Student: The target is an Arc-like DNA binding domain-containing protein from Vibrio, with the sequence: MAIIVKDCPMEFYMTQRPPQINVRMPEDLKKNLHLAAKEHNISVNAEIVSRLSSSFIKETPIPVKLPNANEAKQKTIASRAFLHLNLMNRISNEVHRRSALGLFNAYICLREFELASDAEPVIETVIKPVISSLVDCGYTLPCDWSIEGFTIAWE

The starting nanobody, numbered sequentially along its chain, is: EVQLVESGGGLVQPGGSLRLSCAASGFSINDNYPIGWVRRAPGKGEELVAYIFVPIGLTWYADSVKGRFTISADISKNTAYLQMNSLRVEDTAVYYCARLLTMGSKDINAAYWGQGTLVTVSS

The predicted pose of the binder on its target:
């Protein structure tokens, strides 16, 4: 008969000081952390912990309370106002990635937006402003547009 | 065979209006190639004036015409239009419709051109 035994309870660690690690960092990152902590009127340790804690919220699929359908609807409506910023950030990251490889173009994937038969609002409020901004910033677009994506170039 | 046929040019006084048409055949204006207008003034080079990318309704205008010119398209007639308002003597040129190969290029990169229509703005 096999018995699954034990875990060390988290209560054991709660009676001790929080764990500590030593970290080496570039001098300018260290300066930026000191400036941010000073601006926020908190310790450098608190500033670092806050930033690291926030980064894990974004990266890990931590179980969250399921919103009711109306809460989900309201979040979707509110998020639509910022989709153009989300798309611009993705484009910026992809340009950096491609440039670091010595390349002069990037394909921008739109599949996550699911632009099927109901694409008109996203085209008007997100895609058109983004493409206009790219043209204004000096990018060229070869004629490969589809609802699944498009290419930009910067030769 | 791809063809672009311009019409609507003529003589107009400063401050007046004209509407140019570009009737396309041999392809759909609702394809992946912008339809644009290029003008050539006497003694000057070519200037890209405006274009429309019909699949998403995206328009672009040169700074020299922003606020005065409006480009549009009618898919059912396979025709693009350039509404020119508040015309100035400096707008005098031959206007060509063009099927462009890219958006955003400083160079005019077109595969097909119309024969042009003359717009004269004078008192």
């Amino acid at each position: 008969m096999a018995i699954i035994v034990k875990d060390c309870p988290m209560e054991f660690y709660m009676t001790q000081r929080p764990p500590q690690i030593n970290v080496r960092m570039p001098e300018d990152l260290k300066k930026n952390l000191h400036l941010a902590a000073k601006e926020h009127n908190i310790s450098v340790n608190a500033e670092i912990v806050s930033r690291l804690s926030s980064s894990f919220i974004k990266e890990t699929p931590i179980p969250v309370k399921l919103p009711n359908a109306n809460e989900a609807k309201q979040k979707t409506i509110a998020s639509r106002a910022f989709l153009h910023l989300n798309l611009m950030n993705r484009i910026s990251n992809e340009v950096h990635r491609r440039s670091a490889l010595g390349l002069f173009n990037a394909y921008i994937c739109l599949r996550e937006f699911e632009l099927a038969s109901d694409a008109e609002p996203v085209i008007e409020t997100v895609i058109k402003p983004v493409i206009s901004s790219l043209v204004d910033c000096g990018y060229t677009l070869p004629c490969d547009w589809s609802i699944e994506g498009f290419t930009i170039a910067w030769e | 065979e791809v063809q672009l046929v311009e019409s609507g040019g003529g003589l107009v006084q400063p401050g007046g209006s004209l509407r140019l048409s570009c009737a396309a055949s041999g392809f759909s204006i609702n394809d992946n190639y912008p339809i644009g207008w290029v003008r050539r003034a006497p003694g000057k080079g070519e200037e890209l004036v405006a274009y429309i990318f019909v699949p998403i309704g995206l328009t672009w205008y040169a700074d020299s015409v922003k606020g005065r010119f409006t480009i549009s398209a009618d898919i059912s007639k396979n025709t693009a239009y350039l509404q020119m308002n508040s015309l100035r003597v400096e707008d005098t040129a031959v206007y060509y419709c063009a099927r462009l190969l890219t958006m955003g290029s400083k160079d005019i990169n077109a595969a097909y051109w119309g024969q042009g229509t003359l717009v004269t703005v004078s008192s």

Tutor: Every structure and binding effect we discuss is a computed prediction, and nothing has been measured.

Student: What happens in the first mutant, with G104S and S105A in the binder's CDR3?

Tutor: G104 grazes the target's V135, Y139 and T140, and S105 just reaches T140. The modelled interface deteriorates sharply, leaving no reliable binding pose. Glycine may allow a turn or close approach that serine cannot, though either substitution could be responsible. The starting design remains the parent, the best so far and the basis of the next mutant.

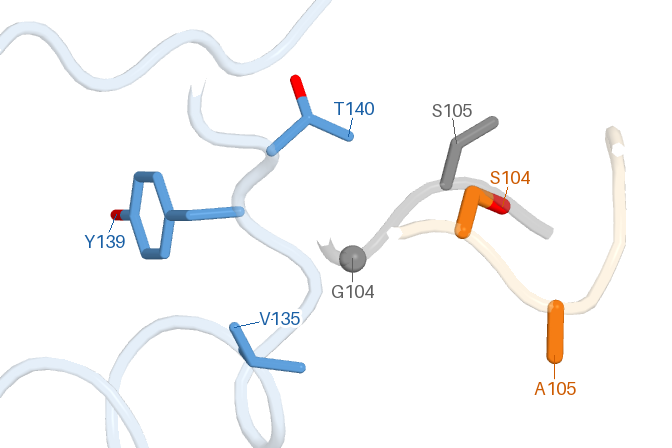
G104S and S105A are laid onto the parent's pose near target V135, Y139 and T140, with old side chains gray, new ones orange and target residues blue. Throughout, dashed lines are the polar contacts of just the one model drawn; the text counts only contacts that most of the models share.

Student: What about G104S with L58F in CDR2?

Tutor: L58 rests against I131 on a target helix. Again the modelled interface deteriorates badly, and the binder cannot be placed with confidence. Both mutants share G104S, so suspicion falls there.

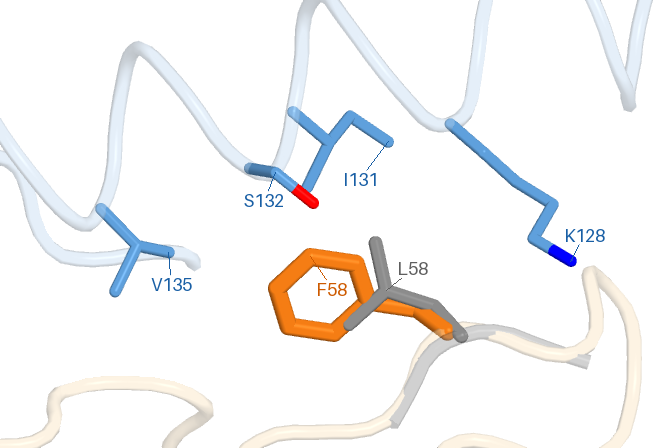
L58F is overlaid on the parent's pose beside target K128, I131, S132 and V135.

Student: And L101Y with M103N, both in CDR3?

Tutor: L101 brushes the target's P142 and C143, while M103 packs against its L141 and forms a backbone-to-backbone hydrogen bond with it. The modelled interface deteriorates greatly, with no dependable pose. Asparagine has the same backbone groups, but its short polar side chain may be a poor partner for leucine. The bulkier tyrosine could also contribute.

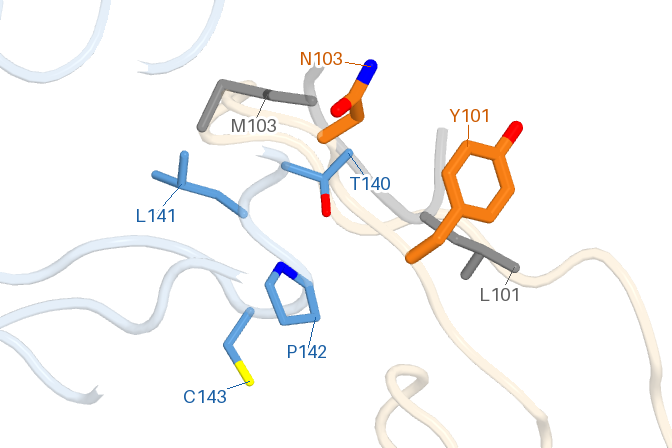
M103N and L101Y are shown with target T140, L141, P142 and C143.

Student: How do Y51N and F53G in CDR2 fare?

Tutor: Y51 lightly touches the target's V135, and F53 lies against its W145. This mutant's modelled interface deteriorates severely, and its placement is uncertain. Two aromatic rings go at once, probably leaving the target's tryptophan less nonpolar surface to lean on.

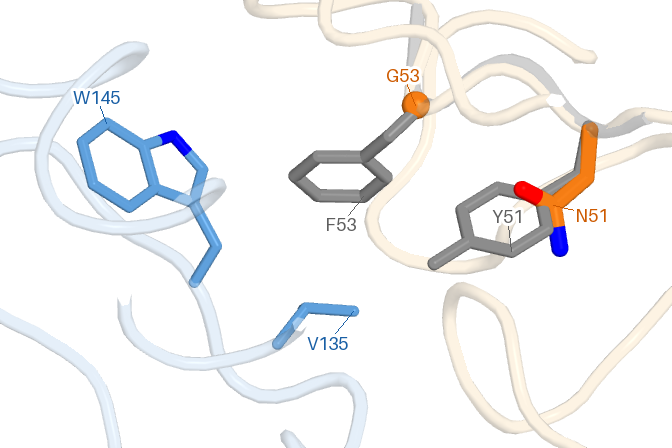
F53G and Y51N are superimposed on the parent's pose near target V135 and W145.

Student: Suppose the substitutions are F53L and, in CDR3, T102S?

Tutor: F53 is that partner of the target's W145, and T102 skims its L141, P142 and C143. The deterioration in the modelled interface is large, and no clear pose emerges. Leucine is hydrophobic but lacks a flat ring, so shape may matter at 53, although F53L is not tested alone.

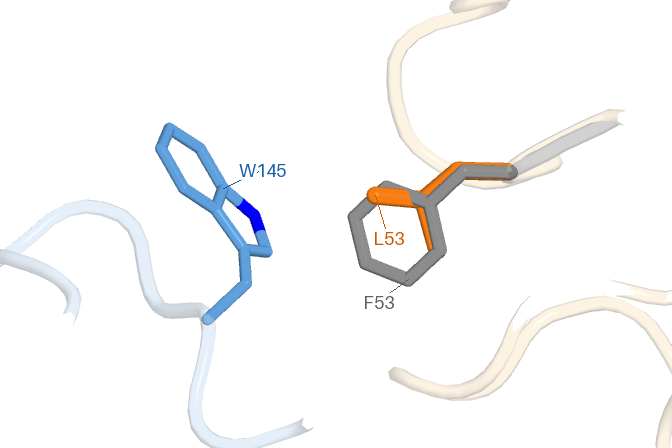
F53L is laid onto the parent's pose next to target W145.

Student: What does N32D in CDR1 do alongside L58F?

Tutor: N32 packs against the target's C143 and W145 and hydrogen-bonds to the W145 backbone, while L58 meets the target's I131. The modelled interface deteriorates, though less than in the earlier mutants. F58 contacts both I131 and S132 of the target, but D32 only grazes C143 and W145, and its hydrogen bond is gone. Aspartate's charged side chain cannot donate a hydrogen bond as asparagine's amide can, which plausibly explains the loss.

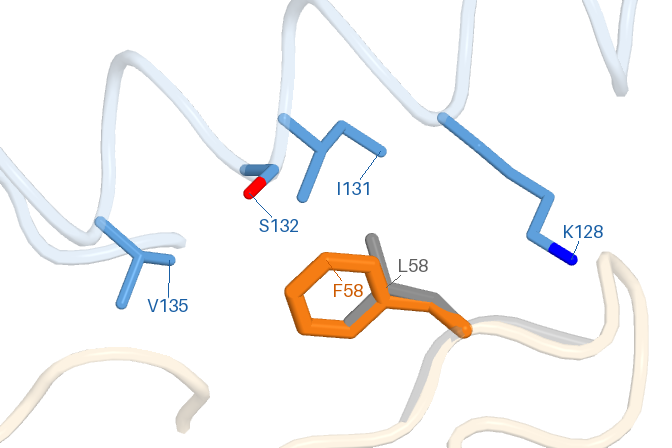
L58F is shown beside target K128, I131, S132 and V135.

Student: What about P55M in CDR2 with L101M?

Tutor: P55 has slight contact with the target's W145, as L101 does with its P142 and C143. Here the modelled interface deteriorates steeply. M55 now packs against W145 and M101 keeps the same faint contacts, but binder I56 no longer rests on target K128. Removing proline may loosen CDR2 at a cost the added packing cannot repay, though the contacts alone hardly explain so large a drop.

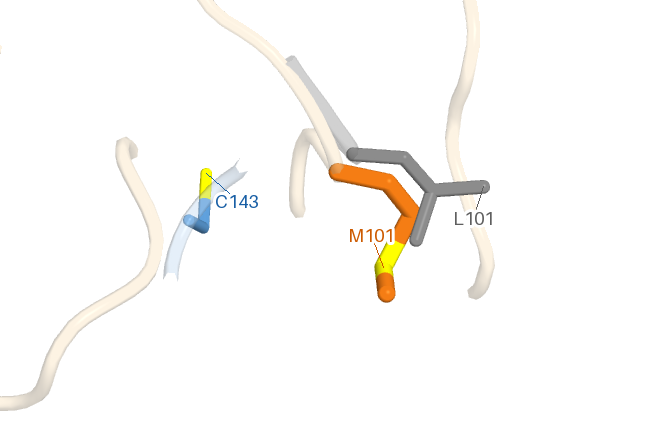
L101M is shown next to target C143.

Student: And P34V in CDR1 with T102R?

Tutor: P34 just reaches the target's C143, and T102 lies lightly along its L141 to C143 stretch. The modelled interface deteriorates heavily, with no trustworthy pose. Valine gives up proline's backbone restraint, and arginine may be too long for a spot so near the target loop.

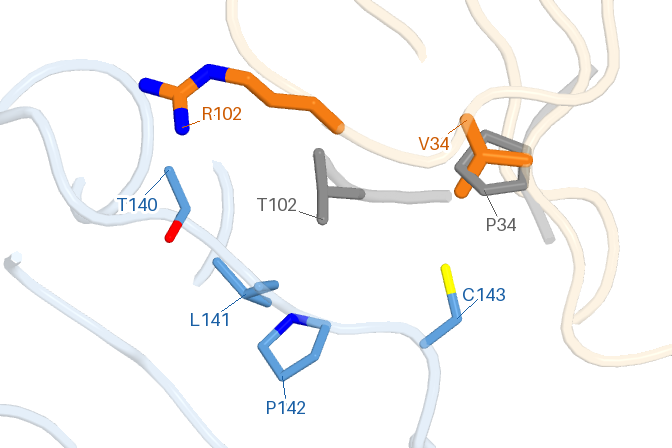
T102R and P34V are overlaid on the parent's pose with target T140, L141, P142 and C143.

Student: How does P34A with F53R compare with the parent?

Tutor: P34 sits at the edge of the target's C143, and F53 against its W145. Once more the modelled interface deteriorates sharply, and the pose is unresolved. Arginine can stack on tryptophan, but partly burying its charge may be costly here. Losing the proline could matter too.

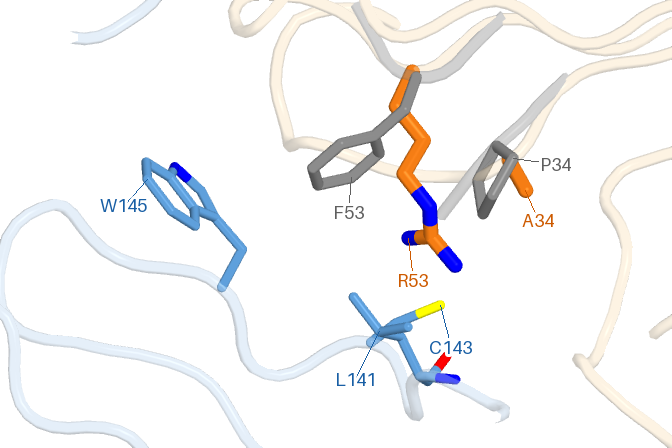
F53R and P34A are placed on the parent's pose near target L141, C143 and W145.

Student: What comes of N32L with T102K?

Tutor: N32 supplies the hydrogen bond to the target's W145 backbone, whereas T102 only brushes the same loop. The result is a major deterioration of the modelled interface, without a credible pose. Leucine is close to asparagine in size, but its side chain cannot hydrogen-bond, and lysine adds length and charge. Either might be to blame.

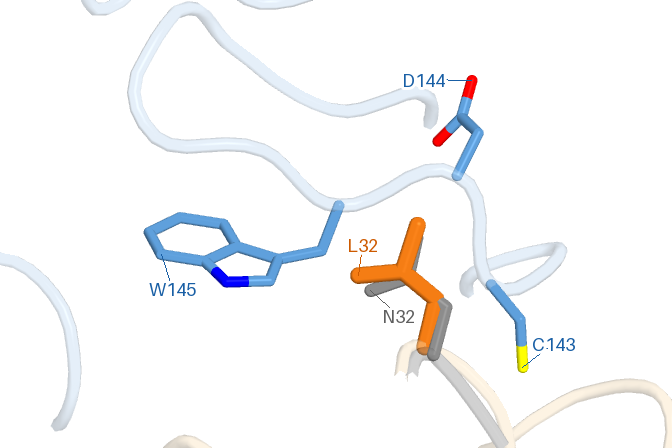
N32L is shown with target C143, D144 and W145.

Student: And the CDR3 pair L100I and L101Y?

Tutor: Both leucines graze the target's C143, and L101 also its P142. The modelled interface deteriorates greatly, and the binder has no convincing placement. Such light contacts do not explain that, so perhaps these residues help shape CDR3. Both mutants containing L101Y fare badly, though neither isolates it.

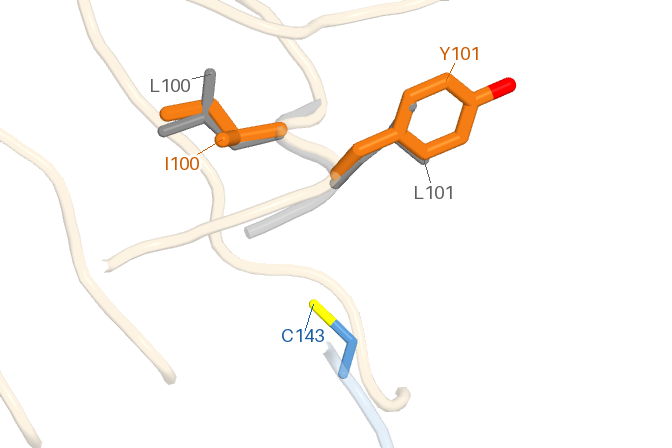
L101Y and L100I are laid onto the parent's pose beside target C143.

Student: What if N32L comes with G57W in CDR2?

Tutor: N32 sits against the target's C143 and W145, and the backbone of G57 hydrogen-bonds to its K128. With this pair the modelled interface deteriorates severely, giving no reliable pose. Besides the missing amide at 32, a tryptophan in place of glycine could distort the backbone that meets the lysine.

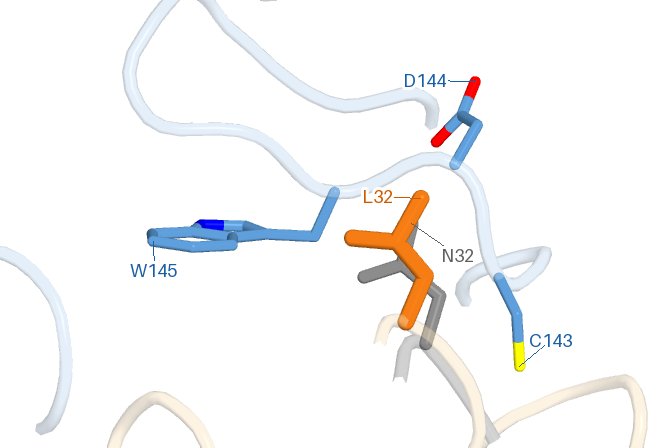
N32L is drawn alongside target C143, D144 and W145.

Student: And N32D with G57S at the same positions?

Tutor: The same hydrogen bonds are involved, from N32 to target W145 and from G57 to target K128. The modelled interface deteriorates by a wide margin, and the pose is uncertain. N32D with L58F does less harm, which hints that even a small side chain is unwelcome at 57, although F58 may cushion that other mutant.

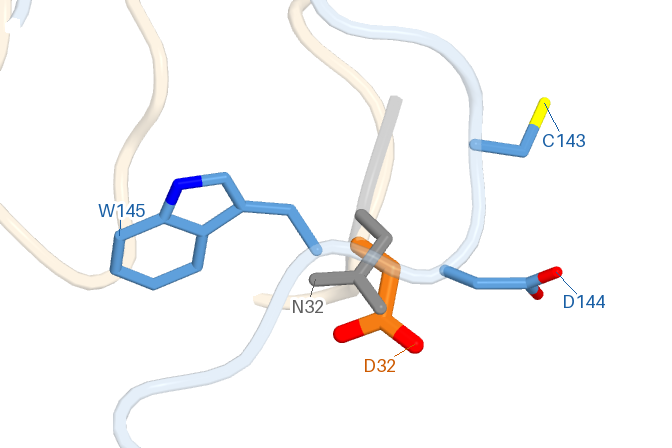
N32D is shown with target C143, D144 and W145.

Student: What about L58F with S105A?

Tutor: L58 leans on the target's I131, and S105 has marginal contact with its T140. The modelled interface improves, and this mutant becomes the parent. F58 covers target I131 and S132, A105 still only brushes T140, and binder I56 loses its packing on target K128. The larger ring probably fits the helix surface better, but the gain belongs to the pair. Since each substitution fares badly alongside G104S, the case for keeping that glycine grows.

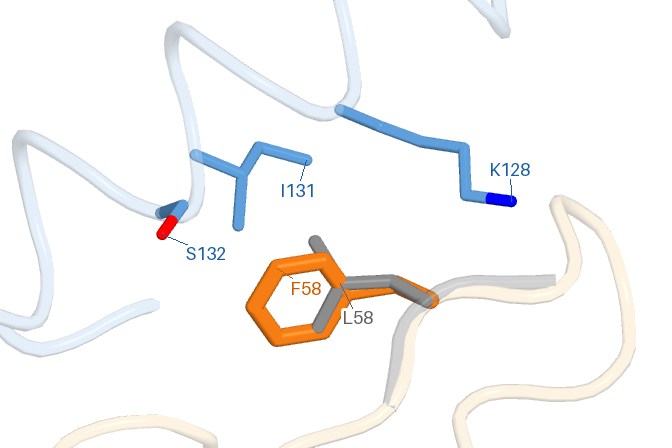
L58F is shown beside target K128, I131 and S132.

Student: On this parent, what do M103L and G104S do?

Tutor: M103 holds the target's L141 through packing and a backbone hydrogen bond, and G104 skims its V135, Y139 and T140. The modelled interface deteriorates drastically, with no dependable pose. That matches the other G104S mutants, so we cannot tell whether leucine alone would be tolerated at 103.

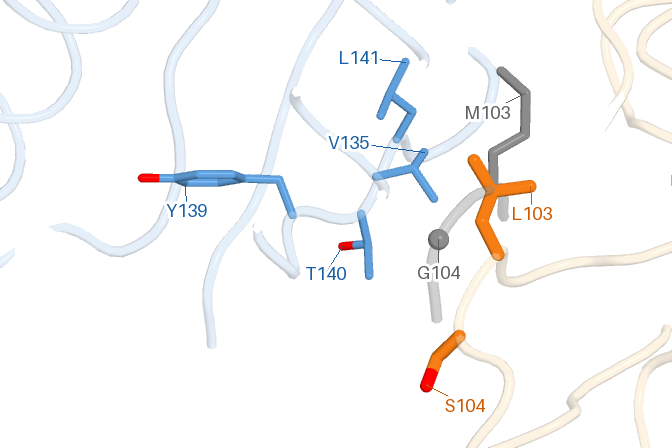
M103L and G104S are overlaid on the parent's pose with target V135, Y139, T140 and L141.

Student: How about M103S with A105L?

Tutor: M103 lies against the target's L141, while A105 just reaches its T140. A large deterioration of the modelled interface follows, and the binder's position is unclear. Serine, like asparagine earlier, is probably too short and polar to replace methionine's packing, and leucine at 105 might crowd the loop.

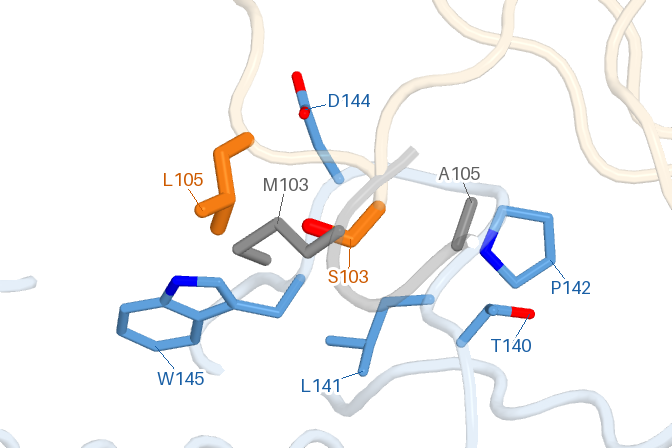
M103S and A105L are shown with target T140, L141, P142, D144 and W145.

Student: What happens with Y33R in CDR1 and F58D?

Tutor: Y33 packs against the target's C143, and F58 against its I131 and S132. The modelled interface deteriorates badly, and no clear pose remains. Both aromatic residues become charged, and aspartate seems especially ill suited to facing an isoleucine, where it would shed water with little in return.

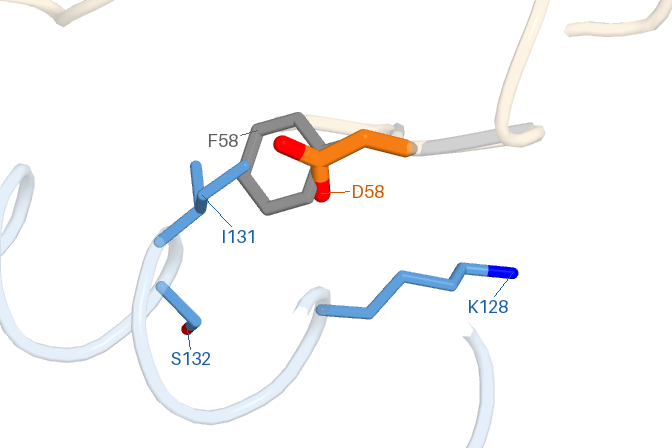
F58D is laid onto the parent's pose near target K128, I131 and S132.

Student: And T102S with A111D, both in CDR3?

Tutor: T102 grazes the target's L141, P142 and C143, while A111 makes no consistent contact with the target. The modelled interface improves, and both substitutions are carried forward. S102 keeps the same light contacts, D111 makes no lasting one, and binder Y33 stops packing on target C143. These contacts do not explain the gain, which might come from a shift in how CDR3 sits. Tolerance of T102S here also suggests that F53L is the harmful half of their earlier pairing.

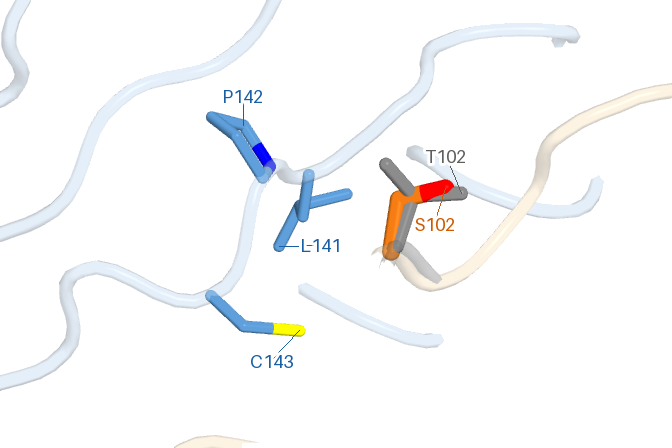
T102S is shown with target L141, P142 and C143.

Student: Which design is best overall?

Tutor: That one, carrying L58F, T102S, S105A and A111D. Its modelled interface improves greatly on the start and is predicted with confidence. Its sequence is: EVQLVESGGGLVQPGGSLRLSCAASGFSINDNYPIGWVRRAPGKGEELVAYIFVPIGFTWYADSVKGRFTISADISKNTAYLQMNSLRVEDTAVYYCARLLSMGAKDINADYWGQGTLVTVSS

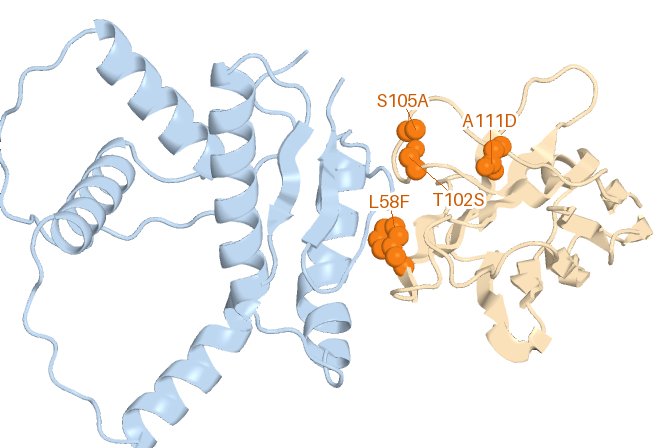
The whole final complex is shown with the target pale blue, the binder pale orange and the side chains that differ from the start as orange spheres.

Student: So what does this target want from a binder?

Tutor: The predictions favor nonpolar packing combined with hydrogen bonds to the backbone of the target's L141 to W145 loop. On the binder, that means an amide at 32, where asparagine bonds to the backbone of target C143 and W145, and an aromatic ring at 53 against those same residues. P34 adds packing on C143, while the long hydrophobic M103 covers L141 and C143 and pairs its backbone with L141.

Toward the target's helical residues, they favor binder I56 bridging target I123 and W145, glycine at 57 offering its backbone to target K128, and phenylalanine at 58 over target I131 and S132. In CDR3 they favor glycine at 104, small residues at 102 and 105, and the existing leucines at 100 and 101, with aspartate accepted at 111.

They disfavor charge or short polar side chains at the hydrophobic contacts, loss of the amide at 32, long basic residues at 102, and replacement of P34, P55, G57 or G104. Because the substitutions all come in pairs, each preference for a single position remains an inference.